The target is YgjP-like metallopeptidase domain-containing protein.

Target sequence: MLRLITREEFIQEIKKWSEELNVEPSTIQMREMKRKVASCSSKGRITFDKSILKMSKKERDEIIVHELLHLRYPSHGKMFKAVLNSYINK

Starting nanobody, numbered sequentially along the chain: QVQLQESGGGLVQAGGSLRLSCAASGSFKRISGMGWYRQAPGKQRELVAHSNSYGDTDYADSVKGRFTISRDNAKNTVYLQMNSLKPEDTAVYYCNAIVREDGFNYDKYWGQGTQVTVSS

The two are predicted to dock like this:
Amino acid sequence: MLRLITREEFIQEIKKWSEELNVEPSTIQMREMKRKVASCSSKGRITFDKSILKMSKKERDEIIVHELLHLRYPSHGKMFKAVLNSYINK
Amino acid sequence: QVQLQESGGGLVQAGGSLRLSCAASGSFKRISGMGWYRQAPGKQRELVAHSNSYGDTDYADSVKGRFTISRDNAKNTVYLQMNSLKPEDTAVYYCNAIVREDGFNYDKYWGQGTQVTVSS
Repeated sequence: MLRLITREEFIQEIKKWSEELNVEPSTIQMREMKRKVASCSSKGRITFDKSILKMSKKERDEIIVHELLHLRYPSHGKMFKAVLNSYINK
Repeated sequence: QVQLQESGGGLVQAGGSLRLSCAASGSFKRISGMGWYRQAPGKQRELVAHSNSYGDTDYADSVKGRFTISRDNAKNTVYLQMNSLKPEDTAVYYCNAIVREDGFNYDKYWGQGTQVTVSS
């Protein structure tokens, strides 16, 4: 049975991805969100829903990379999608 | 969009059992996880049980050993078997799903809730 991760372990996953993607969010927070699992503000604040700690590593990576890429690529155009897929499908 | 339909709630005596069901329908790529939350009057909604896409389960401490979550992925349905019910289990029970609708988006969906009342 897979073990759920802690908030501290999740923060380390985000830091590792931030280094790989060469981006730096201004703030990371976790809270209960009603409709989304993550969001990114125009000032670089990224909020993650607490339920992400119960998701698989693959799913967590998809969400982390998606939100971090908005710090560099503001639209969901061809570049954003290509970069996202290159990291998720490793 | 995804719709969640709960069923199986009702009135039961303490010590009894109920089985909740929740079926997901609509358009989506896959369901990442499904679970049950509950909310008693005047209290915040709390997690009861969750099952992720790999079958890992998580339970609130107050229900461990009494409640069992299971999924039928072919039917996109989650179940909650509730045994040894106590008056403090009285609440509206909400089905929740975390859904990947396309290649980039994960959204949370909620059912309308089903009442469970446990009389002493």

All structures here are predicted, and every statement about binding is computed from their interfaces rather than measured.

Predicted binding for the first mutant, with arginine in place of Ser53 and isoleucine in place of Asp56, is stronger than for its parent, the starting nanobody. In CDR2, Ser53 hydrogen-bonds to the target's Glu59, which the arginine only grazes. Asp56 lies against the target's Leu2, whereas isoleucine rests on nearby Leu4, plausibly a better match for these greasy side chains. The binder's Asp107 also gains a salt bridge to the target's Lys36. Both swaps enter the parent.

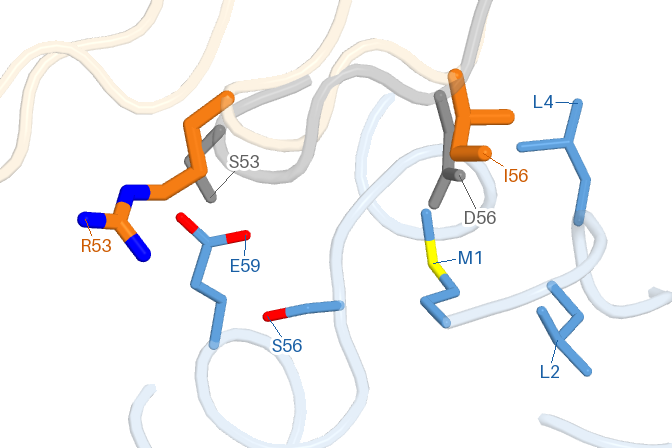
Isoleucine in place of Asp56 and arginine in place of Ser53 near target Leu2, Leu4 and Glu59, with old side chains gray, new ones orange and target residues blue. Only one of the repeated predictions is pictured each time, with dashes for its possible hydrogen bonds; some don't hold up in repeat predictions, and the text doesn't count them.

Histidine in place of Tyr106 and glutamate in place of Asp107, when put into the parent, seem highly unfavorable to predicted binding. Tyr106, in CDR3, covers the target's Val37, Glu59 and Ile63 and hydrogen-bonds to Glu62, while Asp107 pairs with Lys36. The mutant has no reliable pose, so what becomes of these contacts is unknown.

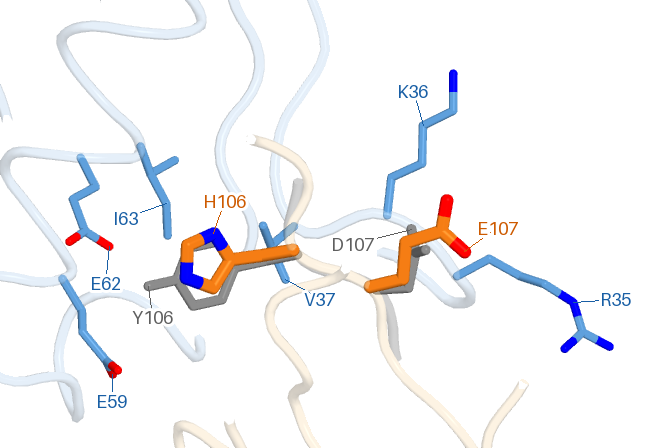
Histidine in place of Tyr106 and glutamate in place of Asp107, with target Lys36, Val37, Glu62 and Ile63.

Were the binder to take on serine in place of Tyr54 and histidine in place of Tyr106, the predicted result would be a loss of binding. Serine gives up most of Tyr54's contact with the target's Ser56. Histidine keeps the target's Val37 and Ile63, reaches Met55 and bonds backbone to backbone with Val37, but lacks tyrosine's contacts with Glu59 and Glu62. The binder's Asn105 also loses a hydrogen bond to the target's His66. The parent stands.

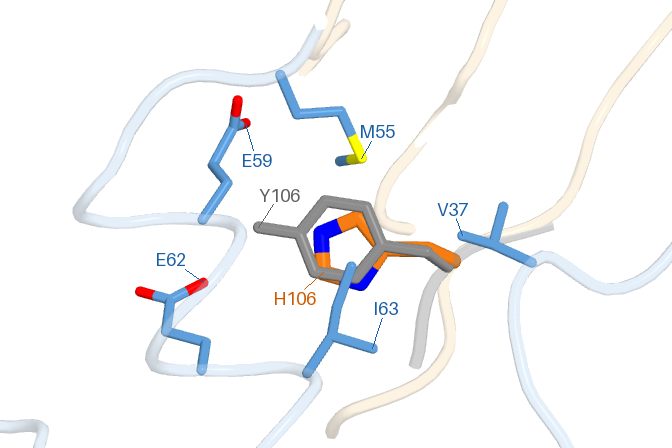
Histidine in place of Tyr106, with target Val37, Met55, Glu59, Glu62 and Ile63.

Serine in place of Asp58, tyrosine in place of Phe104 and arginine in place of Tyr109, versus the parent, give a predicted tie. Tyr104 keeps phenylalanine's contacts with the target's Glu62, Leu84 and Ile88 and adds a hydrogen bond to Asn89. Ser58 largely lets go of the target's Leu4 and Lys54, and neither residue at 109 makes lasting contact. Gains and losses may cancel, and none of the swaps is kept.

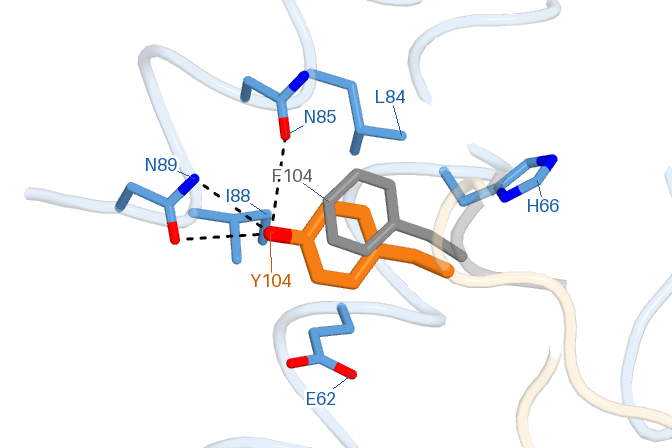
Tyrosine in place of Phe104, with target Glu62, Leu84, Ile88 and Asn89.

Given asparagine in place of Gly103 and histidine in place of Tyr106, the binder is predicted to bind far less readily. Gly103 only brushes the target's His66 and Leu84, so the better-connected Tyr106 looks the costlier loss, but no dependable pose exists to check this.

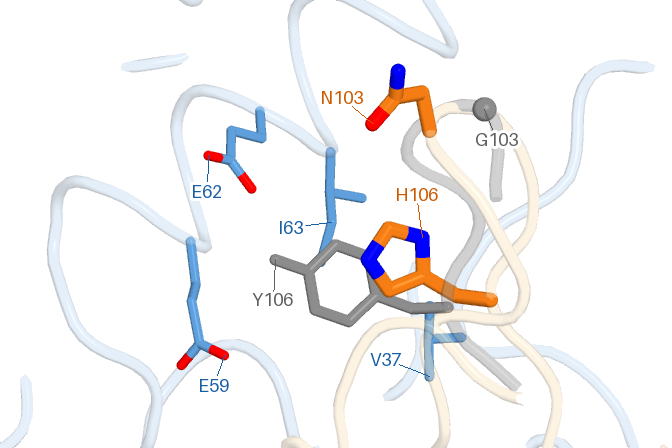
Asparagine in place of Gly103 and histidine in place of Tyr106, with target Val37, Glu59, Glu62 and Ile63.

Predicted binding with tryptophan in place of His50, histidine in place of Asn52 and isoleucine in place of Arg100 is much weaker than for the parent. His50 leans on the target's Lys54, Asn52 hydrogen-bonds to that lysine's backbone, and Arg100 forms a salt bridge with the target's Glu62. Larger rings may crowd the lysine, and isoleucine cannot pair with a charge, though the mutant's placement is too uncertain to confirm either cause.

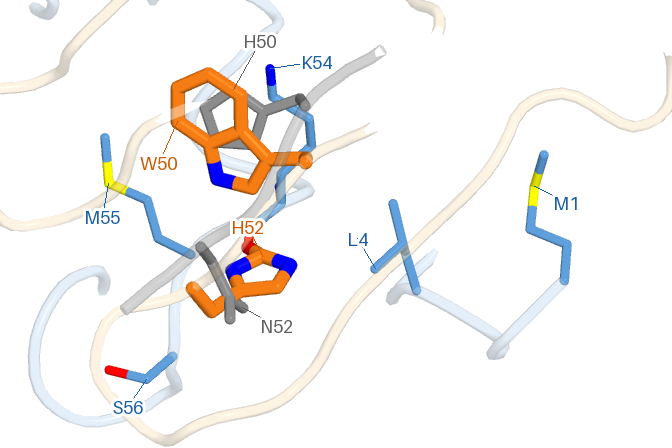
Tryptophan in place of His50 and histidine in place of Asn52, with target Leu4, Lys54 and Met55.

Lysine in place of Arg30 and methionine in place of Tyr106 seem strongly unfavorable to modelled binding. Arg30, in CDR1, only skims the target's Glu59 and Glu62, and lysine preserves its charge. Methionine lacks tyrosine's ring and hydroxyl, which makes it the likelier cause, but again no trustworthy pose emerges.

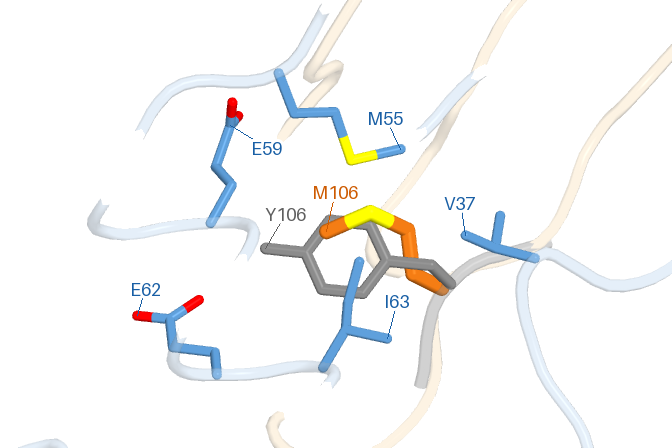
Methionine in place of Tyr106, with target Val37, Glu59, Glu62 and Ile63.

Were the binder to take on alanine in place of Ser32 and leucine in place of Gly33, predicted binding would improve. Alanine trades a hydrogen bond to the target's Glu59 for simple packing against it. Gly33 has no stable contact, whereas leucine lies along the target's Lys54, probably burying the nonpolar stem of that side chain. The binder's His50 gains a hydrogen bond to the same lysine and its Ile98 meets the target's Val37, although the salt bridge to Lys36 goes. This mutant becomes the parent.

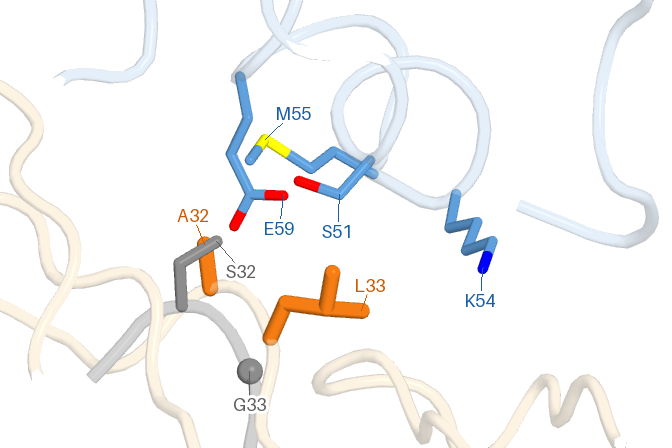
Alanine in place of Ser32 and leucine in place of Gly33, with target Lys54, Met55 and Glu59.

Tryptophan in place of Tyr54 and glutamate in place of Asp107, set against the parent, come out level in predicted binding. Either ring at 54 rests on the target's Met1 and Ser56, and either acid at 107 hardly reaches its Arg35. These like-for-like swaps are not kept.

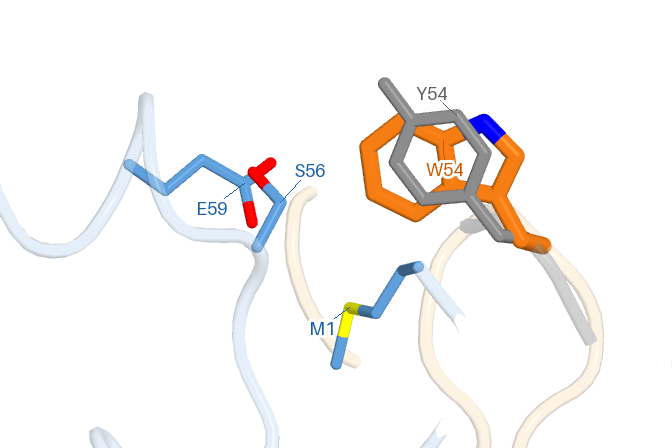
Tryptophan in place of Tyr54, with target Met1, Ser56 and Glu59.

With isoleucine in place of Leu33, aspartate in place of Asn52 and leucine in place of Arg53, the binder is expected to bind much less readily. Isoleucine, branched closer to the backbone, scarcely meets the target's Lys54. Aspartate lacks asparagine's side-chain hydrogen donor, and the bond to that lysine's backbone disappears. Leucine cannot keep the salt bridge that Arg53 makes with the target's Glu59 in this parent. Any of these losses could contribute.

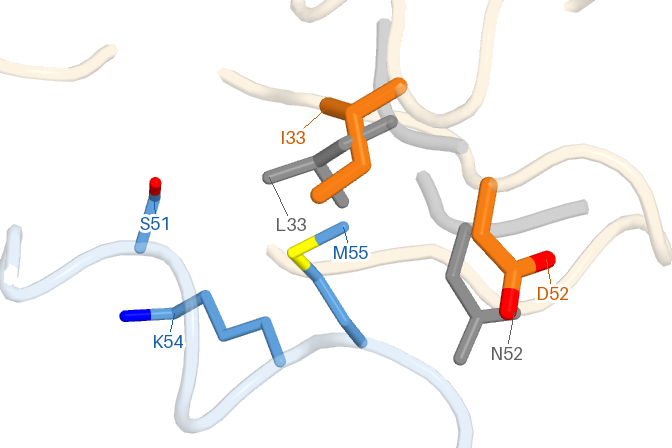
Isoleucine in place of Leu33 and aspartate in place of Asn52, with target Ser51, Lys54 and Met55.

Computed binding with arginine in place of Leu33 and proline in place of Ile98 is far below the parent's. Leu33 sits on the target's Lys54, and Ile98 on its Val37 and Met55. Arginine would bring like charges together, and proline may distort the base of CDR3, but both ideas are guesses without a credible pose.

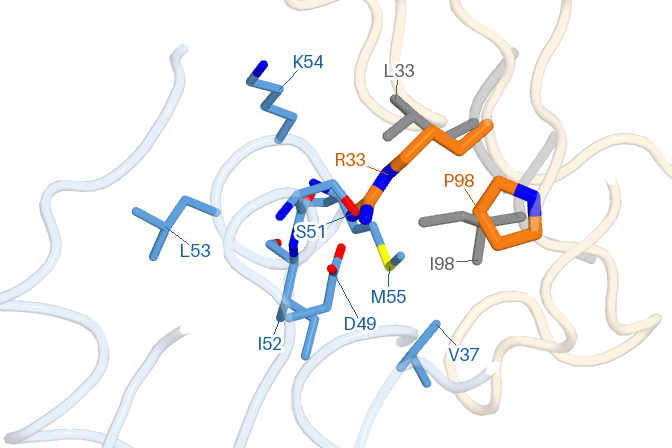
Arginine in place of Leu33 and proline in place of Ile98, laid onto the parent's pose, with target Val37, Lys54 and Met55.

Serine in place of Tyr54 and histidine in place of Tyr106, when put into the current parent, seem favorable to predicted binding. Serine again sheds most of the ring's contacts. Histidine again bonds to the backbone of the target's Val37 and touches Ile63, but this time it also packs against Glu59 and hydrogen-bonds to it. The binder's Arg30 gains a salt bridge to that glutamate. The same pair did worse before Ala32 and Leu33 arrived, perhaps because Ser32 was then bonded to Glu59. Both swaps are carried forward.

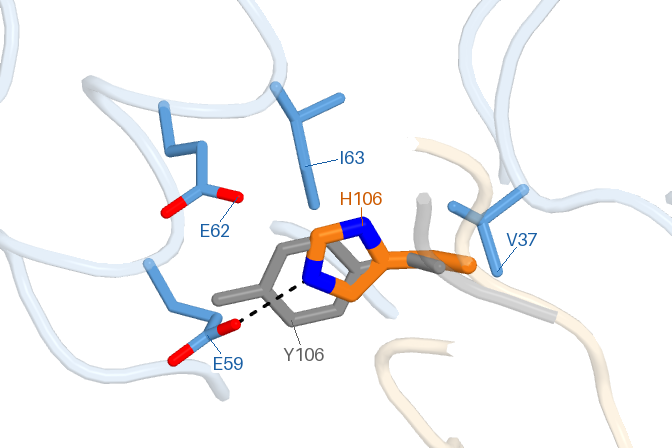
Histidine in place of Tyr106, with target Val37, Glu59, Glu62 and Ile63.

Were the binder to take on tyrosine in place of Ser54, serine in place of Phe104 and leucine in place of Asn105, the predicted result would be a large loss of binding. Tyr54 regains the target's Ser56 and Leu105 settles on its His66. Ser104 keeps the backbone hydrogen bond to His66 and contact with Leu84 but loses Lys81, suggesting that it covers too little of this helical surface. The binder's His106 also slips from its backbone bond with the target's Val37.

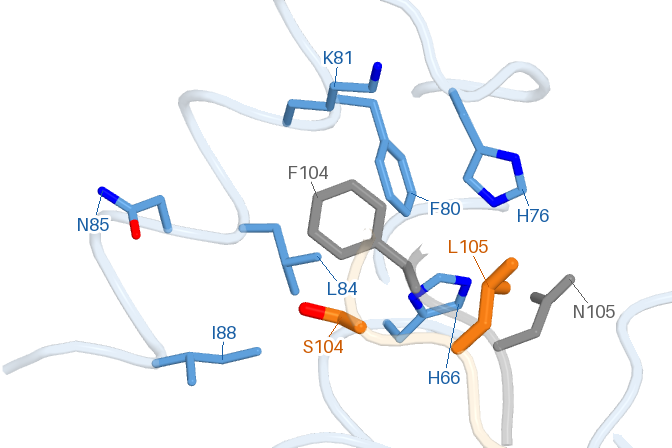
Serine in place of Phe104 and leucine in place of Asn105, with target His66, Lys81 and Leu84.

Asparagine in place of Arg100 and tryptophan in place of Phe104, versus the parent, leave the predicted advantage with the parent. Tryptophan retains phenylalanine's contacts with the target's His66, Lys81 and Leu84. Short, neutral asparagine forfeits the salt bridge to the target's Glu62, the more evident cost, and the binder's His106 again loses its backbone bond.

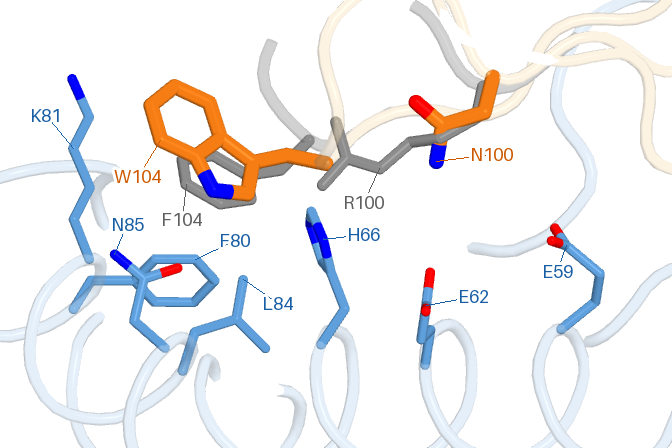
Asparagine in place of Arg100 and tryptophan in place of Phe104, with target Glu62, His66, Lys81 and Leu84.

Given arginine in place of Asp102 and glutamate in place of Asp107, the binder is predicted to bind about as before. Position 102 has no lasting contact with either charge. The longer Glu107 reaches the target's Arg35 to no apparent benefit, and the parent is unchanged.

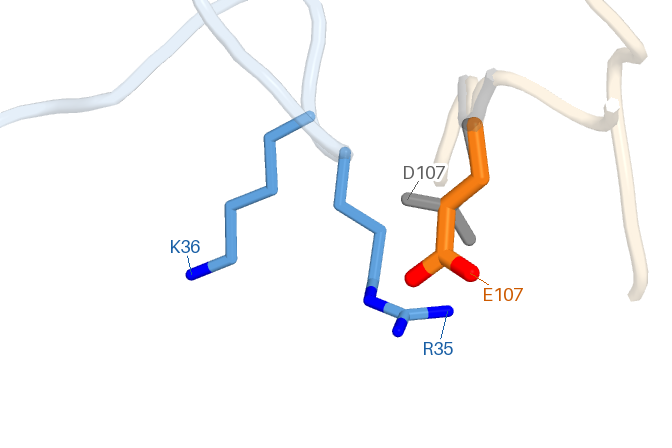
Glutamate in place of Asp107, with target Arg35 and Lys36.

Predicted binding with glutamine in place of Arg53 and arginine in place of Asp107 is level with the parent's. Both residues at 53 only graze the target's Ser56 and Glu59. Arg107 brings a like charge near the target's Arg35, and the binder's His106 loses its backbone bond, so the contacts do not explain the tie. Neither swap is kept.

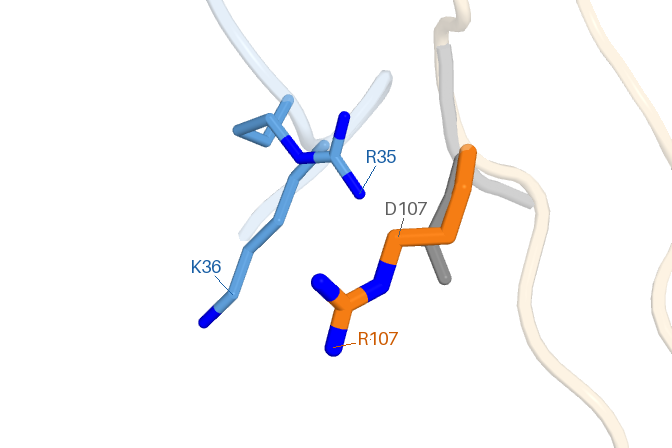
Arginine in place of Asp107, with target Arg35 and Lys36.

Aspartate in place of Ser54, arginine in place of Asp102 and asparagine in place of Gly103 seem favorable to predicted binding. Asp54 rests on the target's Leu2 and Ser56, where serine made little contact, and Asn103 adds a backbone hydrogen bond to the target's His76. Arg102 still has no steady partner, so the other two are the likelier contributors, though neither is tested alone. All three are kept.

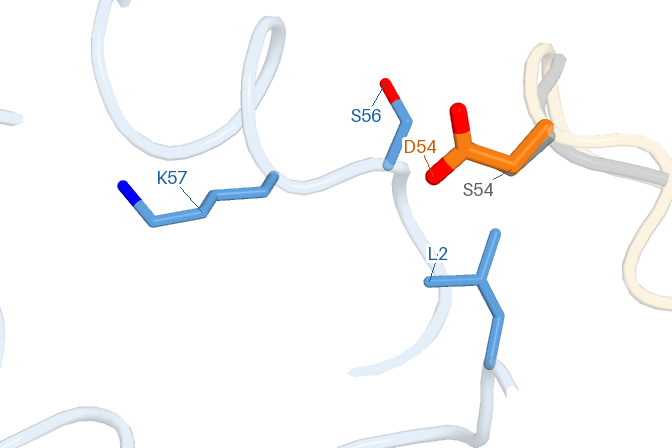
Aspartate in place of Ser54, with target Leu2, Ser56 and Lys57.

This last mutant is the best overall, with a confidently modelled interface and far better predicted binding than the starting nanobody. It carries Ala32, Leu33, Arg53, Asp54, Ile56, Arg102, Asn103 and His106.

Final sequence: QVQLQESGGGLVQAGGSLRLSCAASGSFKRIALMGWYRQAPGKQRELVAHSNRDGITDYADSVKGRFTISRDNAKNTVYLQMNSLKPEDTAVYYCNAIVRERNFNHDKYWGQGTQVTVSS

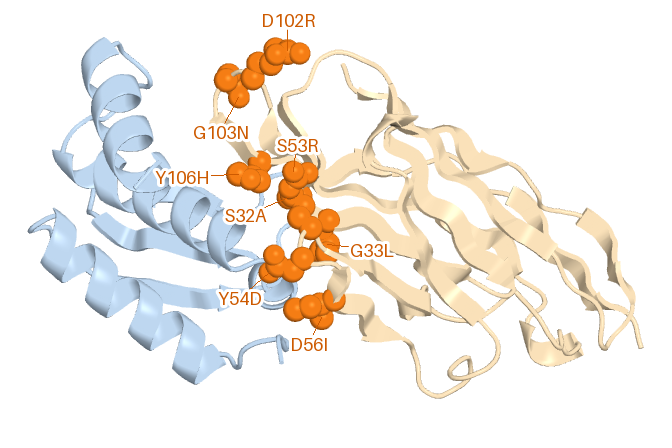
The final complex, with the target pale blue, the binder pale orange and side chains that differ from the start as orange spheres.

The predictions favor a binder that surrounds the target's Lys54, with leucine at 33, histidine at 50, a hydrogen donor such as asparagine at 52 and aspartate at 58. Nonpolar side chains suit position 56, against the target's Leu2 and Leu4, and position 98, against its Val37 and Met55. The target's Glu59 and Glu62 are matched by the binder's Arg30 and Arg100. Position 104 favors an aromatic ring on the target's Leu84, and 106 a polar ring on its Val37 and Ile63, with histidine succeeding only alongside Ala32 and Leu33. The binder's Lys108, never swapped, holds the target's Arg35 backbone and Asp49, while positions 102 and 107 tolerate either charge.

Since swaps always come in groups, the warnings are tentative. The predictions disfavor removing the binder's Arg100, replacing its Asn52, shrinking its Phe104, or putting isoleucine or arginine at 33, proline at 98 or methionine at 106.